Student: The target is a transcriptional regulator with this sequence: MDVFEAVAEPSRRILLDALAGGEWTAGDLVATLPGLTQPTVSRHLRVLRDVGLVDVRPDAQRRIYALRAHGLAEIDQWIDPYRHFWNDHLDALERHLARTQTRHDIKDAE

The starting design is a 64-residue minibinder: SLSLESFLDIIAWLFKGDEERLLETMAAVARAVRSEAARREIFEYARRNEGPEFAEELERRARQ

What is the site like?

Tutor: It is mostly helical, mixing nonpolar and charged residues. Binder I10, W13 and L14 cover a patch including target V7, A8, L16, I75 and I79, while binder K16 and R21 form salt bridges with target D17 and D76, respectively. Every structure, gain, loss and tie here is computed rather than measured.

Student: Round 1 tries L to G at position 14, which rests against target I75 and I79. What happens?

Tutor: It is predicted to destabilize the complex, so the starting design stays. Glycine makes no lasting contact, the binder shifts, and its S1 loses a backbone hydrogen bond to target E5. Removing leucine probably uncovers nonpolar surface and loosens the helix.

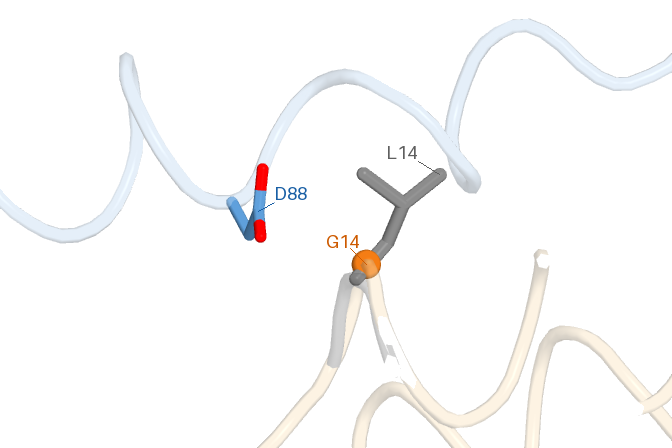
L to G at position 14 with target D88; the old side chain is gray, the new one orange and target residues blue. Dashes in these pictures mark polar contacts in a single prediction; a bond that most other predictions lack is treated as absent in the text.

Student: Round 2 is W to Y at position 13. The tryptophan contacts target V7, R13, L16 and D17, and hydrogen-bonds to D17.

Tutor: The variant comes out far behind in the prediction, with no reliable placement on the target. Tyrosine's smaller ring probably cannot supply both that coverage and that hydrogen bond.

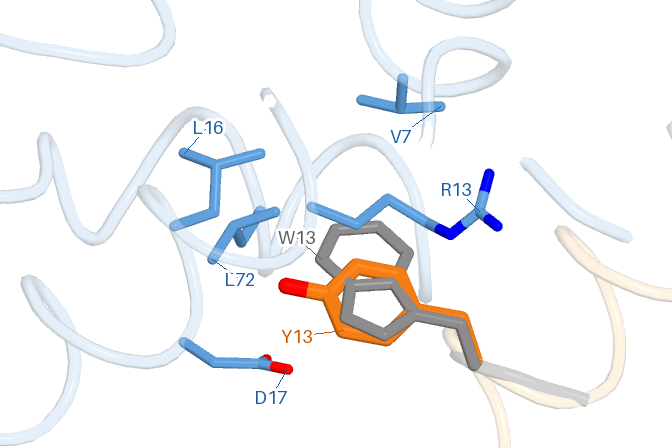
W to Y at position 13, overlaid on the earlier pose, with target V7, R13, L16 and D17.

Student: Round 3 combines L to E at position 14, A to N at 28, R to F at 31 and R to L at 34. Binder L14 touches target I75 and I79, binder R34 lies near the like-charged target R103, and the others lack stable contacts.

Tutor: This is expected to be a much weaker binder, and its position is uncertain. A charge facing two isoleucines is a plausible cause, though the four mutations cannot be separated.

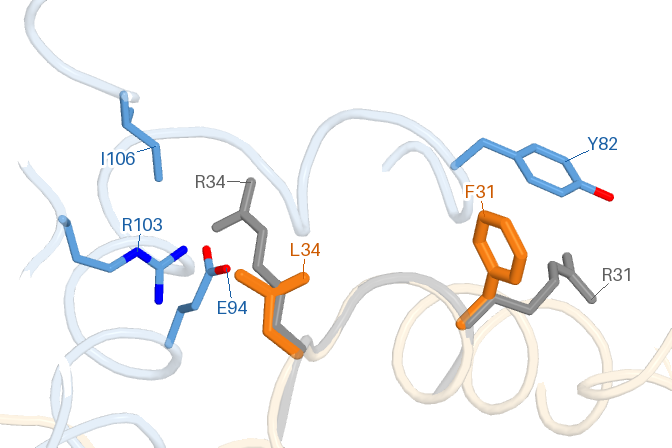
R to L at position 34 and R to F at 31, overlaid with target Y82, E94, R103 and I106.

Student: Round 4 has L to I at position 2, S to D at 6, F to W at 7 and K to R at 16. Position 2 grazes target F4 and A8, 6 grazes A8, 7 has no regular partner, and 16 pairs with D17.

Tutor: The set is predicted to stabilize the complex and becomes the best design so far. In a shifted pose, binder W7 meets target F4, W78, L93 and H96. Position 2 packs against target F4, E5 and A8, 6 against A8, and 28 against W86, while 16 keeps its salt bridge. Broader nonpolar burial probably helps, but no single mutation can take the credit.

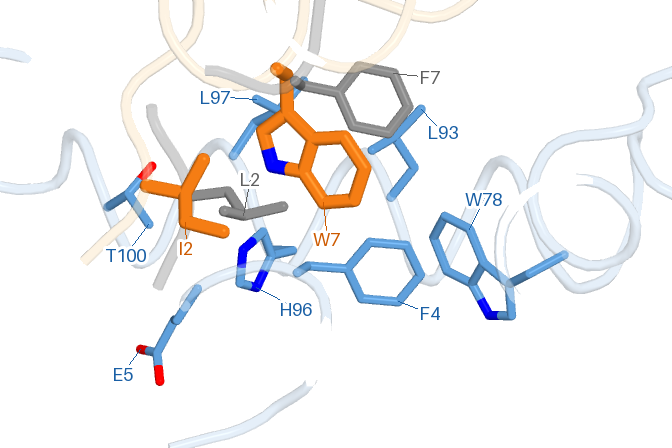
F to W at position 7 and L to I at 2, with target F4, E5, W78, L93 and H96.

Student: Round 5 takes that design and makes L to I at position 4, which has no lasting target contact.

Tutor: The mutation is computed to be unfavorable. Isoleucine finds no partner either, and binder A28 slips off target W86. Branching close to the backbone may disturb the start of the first helix.

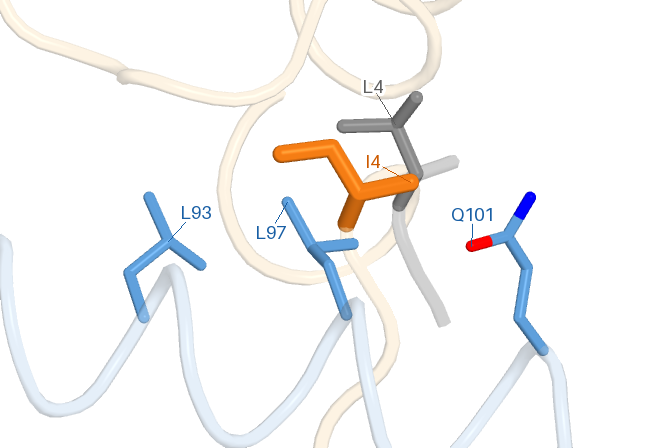
L to I at position 4, with target L93, L97 and Q101.

Student: What about round 6, with W to L at position 7, I to A at 10 and W to G at 13? These cover, in turn, the target's F4 patch, its V7 and A8, and the surface around its L16, D17 and L72.

Tutor: They are predicted to destabilize the complex greatly, leaving no dependable pose. Shrinking all three probably strips away much of the first helix's binding face.

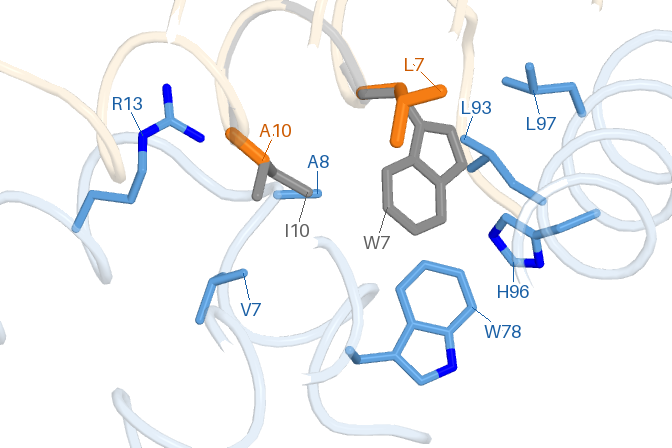
W to L at position 7 and I to A at 10, overlaid with target V7, A8, W78 and L93.

Student: Round 7 is I to Q at position 2, the loop residue against target F4, E5 and A8.

Tutor: It falls far behind in the prediction. Glutamine holds none of those contacts. Binder I10 and I11 gain target F4 and W86, but binder F15 and A28 lose target I79 and W86. A nonpolar side chain here seems to anchor the pose.

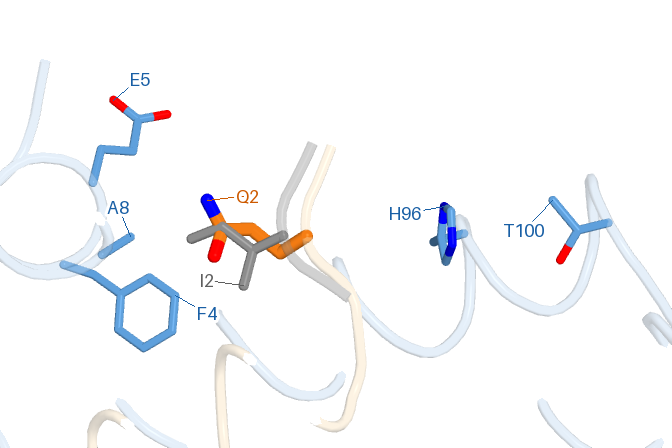
I to Q at position 2, with target F4, E5 and A8.

Student: Round 8 makes I to N at position 2, L to H at 4 and W to L at 7. Positions 2 and 7 share target F4, while 4 has no partner.

Tutor: A much weaker binder is expected. None of the new residues engages the target, although binder I10 picks up target F4. Losing the packing at both 2 and 7 is the likely cost.

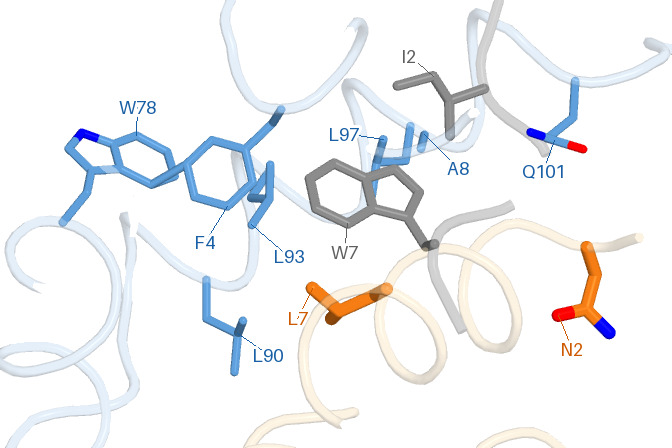
W to L at position 7 and I to N at 2, with target F4, A8, W78 and L93.

Student: Round 9 tries S to H at position 3, a loop residue without a consistent target contact.

Tutor: It is computed to be strongly unfavorable, and no trustworthy pose emerges. The contacts don't explain this. Serine often caps the start of a helix, so that role may be lost.

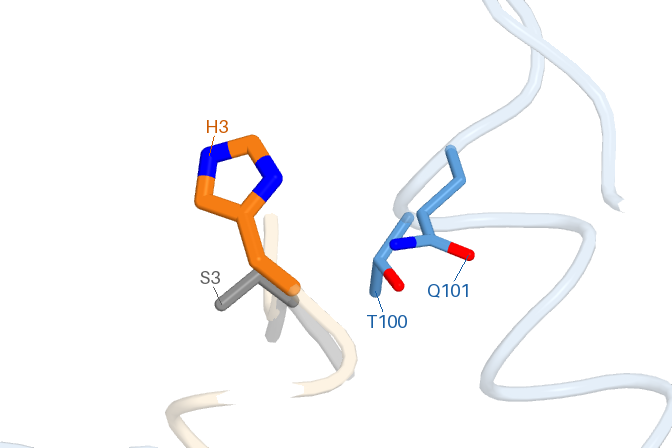
S to H at position 3, overlaid with target T100 and Q101.

Student: Round 10 brings D to G at position 6, A to N at 28 and V to E at 29. The old residues touch target A8, W86 and, faintly, L93, respectively.

Tutor: The prediction puts this far behind. Binder E29 gains a salt bridge to target R83, but positions 6 and 28 disengage, and binder F15 leaves target I79. The new charge pair apparently cannot repay the lost packing.

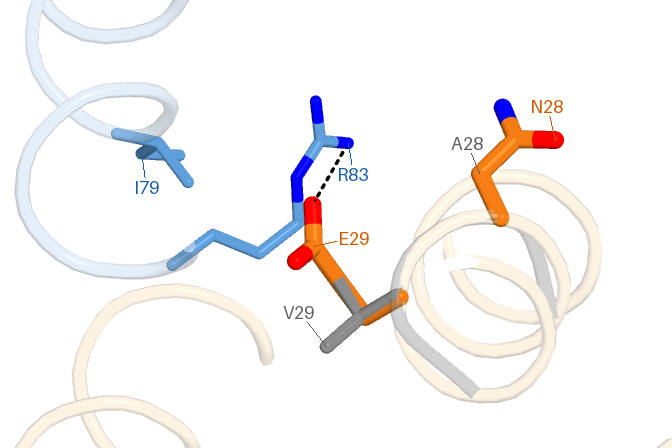
A to N at position 28 and V to E at 29, with target I79 and R83.

Student: Round 11 is A to F at position 38, in the third helix and without a target partner.

Tutor: The predicted outcome is about unchanged, so alanine stays. Phenylalanine reaches target L97 as the pose shifts, but an added contact need not bring a net gain.

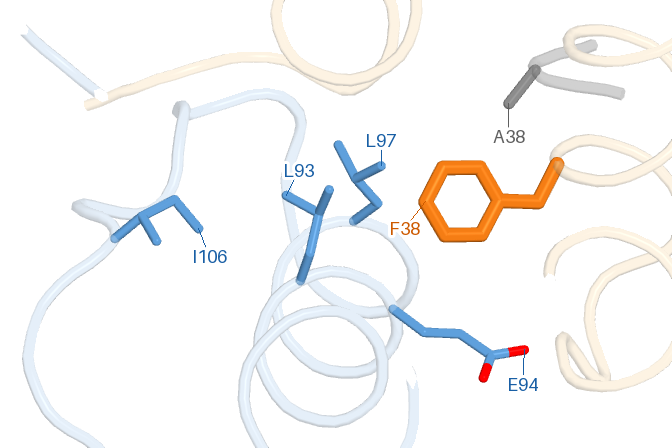
A to F at position 38, with target L93, E94 and L97.

Student: Round 12 combines L to Q at position 4, F to K at 15, T to F at 25 and R to I at 31. Position 4 has no partner, 15 rests on target I79, and 25 and 31 brush target P81 and W86.

Tutor: Together they are predicted to destabilize the complex severely. The binder cannot be placed reliably, so the contacts point to no particular culprit.

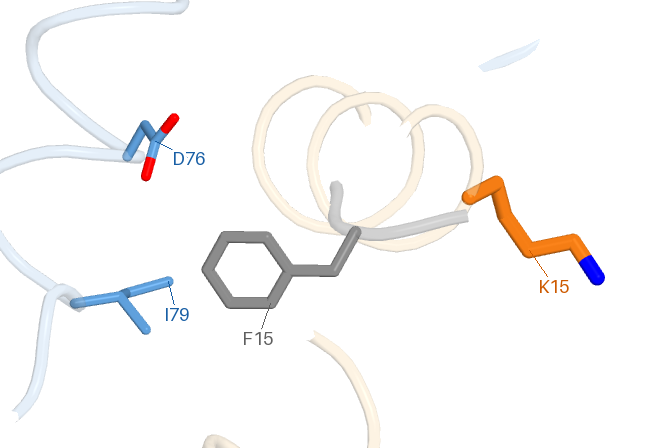
F to K at position 15, overlaid with target D76 and I79.

Student: Round 13 has S to R at position 3, L to F at 4 and R to L at 21. None holds the target in the current pose.

Tutor: This is expected to be a weaker binder. Positions 4 and 25 gain packing with target T102 and W86, while 3 and 21 skim target T102 and R83. Those gains leave the decline unexplained.

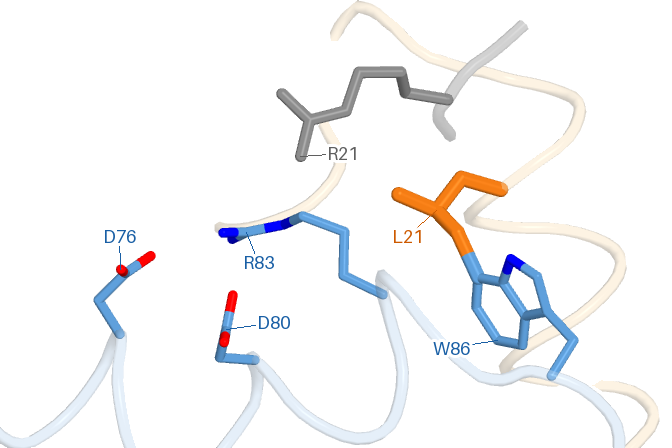
R to L at position 21, with target D76, D80, R83 and W86.

Student: Round 14 makes L to V at position 4, R to Y at 21 and A to N at 32. Only the alanine touches the target, at L90.

Tutor: The combination is computed to be unfavorable. The binder moves, and none of the three makes a lasting contact. Polar asparagine may suit that leucine poorly, or valine may strain the first helix.

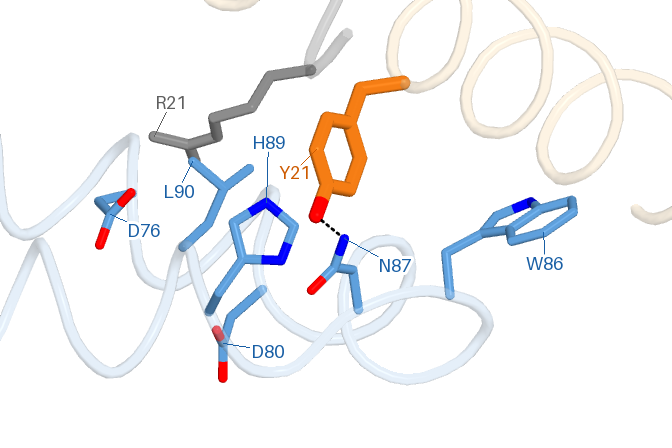
R to Y at position 21, with target D76, D80 and W86.

Student: Round 15 revisits W to Y at position 13, where tryptophan now touches target L72 as well as its original partners.

Tutor: Again it comes out far behind in the prediction, without a credible pose. The same result in two backgrounds suggests that this spot needs tryptophan's particular shape and hydrogen-bond geometry.

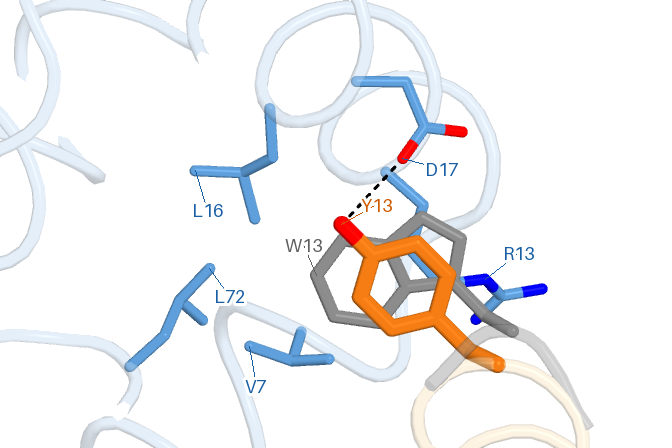
W to Y at position 13, with target V7, R13, L16, D17 and L72.

Student: Round 16 tries R to Y at position 21, V to I at 29, and A to G at both 37 and 38. Only the valine meets the target, lightly, at L93.

Tutor: These are predicted to destabilize the complex. Tyrosine lies against target R83 and W86, and isoleucine still grazes L93, but binder A28 loses target W86. The paired glycines may also loosen the third helix.

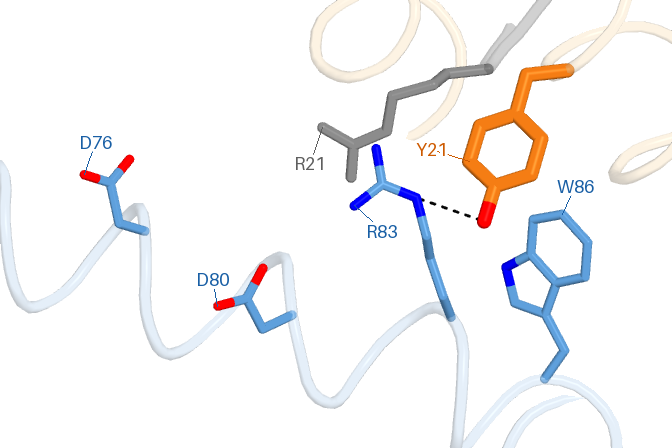
R to Y at position 21, with target D76, D80, R83 and W86.

Student: Round 17, still building on round 4, has D to Q at position 6, I to V at 42 and E to K at 50. Only position 6 touches the target, at A8.

Tutor: It comes out ahead in the prediction and becomes the best design so far. The pose shifts, but glutamine still meets target A8 and the other two remain without partners, so the contacts offer little explanation. Less negative charge may suit this acid-rich site.

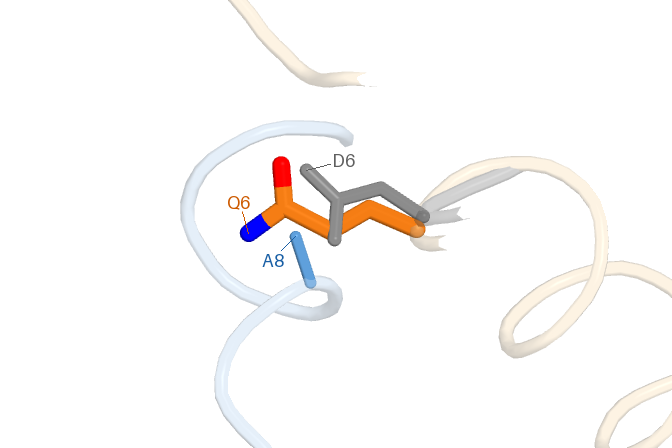
D to Q at position 6, with target A8.

Student: Round 18 makes F to Q at position 15, where phenylalanine sits against target I79.

Tutor: This is expected to be a stronger binder, and the mutation is kept. Glutamine hydrogen-bonds to target D76. In the adjusted pose, binder R21 bonds to the backbone of target D76 and pairs with target D80, and binder I2 packs against target F4. A polar side chain probably suits this acidic edge better than a nonpolar ring.

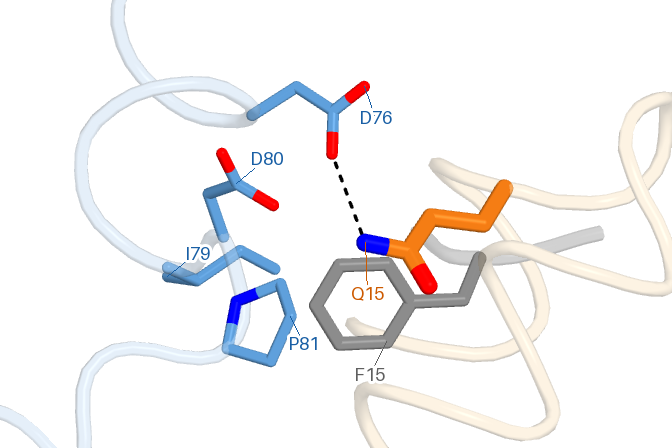
F to Q at position 15, with target D76, I79, D80 and P81.

Student: Which design is best overall?

Tutor: The one carrying the mutations of rounds 4, 17 and 18, which comes out far ahead of the start in the prediction: SISLEQWLDIIAWLQRGDEERLLETMAAVARAVRSEAARREVFEYARRNKGPEFAEELERRARQ

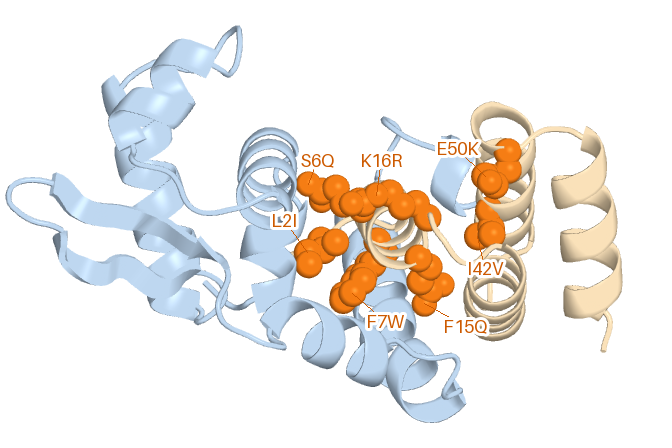
The final complex, with the target pale blue, the binder pale orange and side chains that differ from the start as orange spheres.

Student: So what does this target want from a binder?

Tutor: The predictions favor a nonpolar face with polar edges. Single mutations support tryptophan at binder position 13, spanning target V7, L16 and D17, leucine at 14 against target I75 and I79, and isoleucine at 2 beside target F4. With less direct evidence, binder W7 and I10 extend that face, and binder I11, T25, V29 and A32 gather around target W86.

At the edges, they favor hydrogen-bond donors and positive charges facing acids: binder Q15 and R21 at target D76, binder R16 at target D17, and binder R34 at target D91. They argue against shrinking the nonpolar anchors or making them polar, and against casually changing binder S3 or L4, which seem to matter even without holding the target.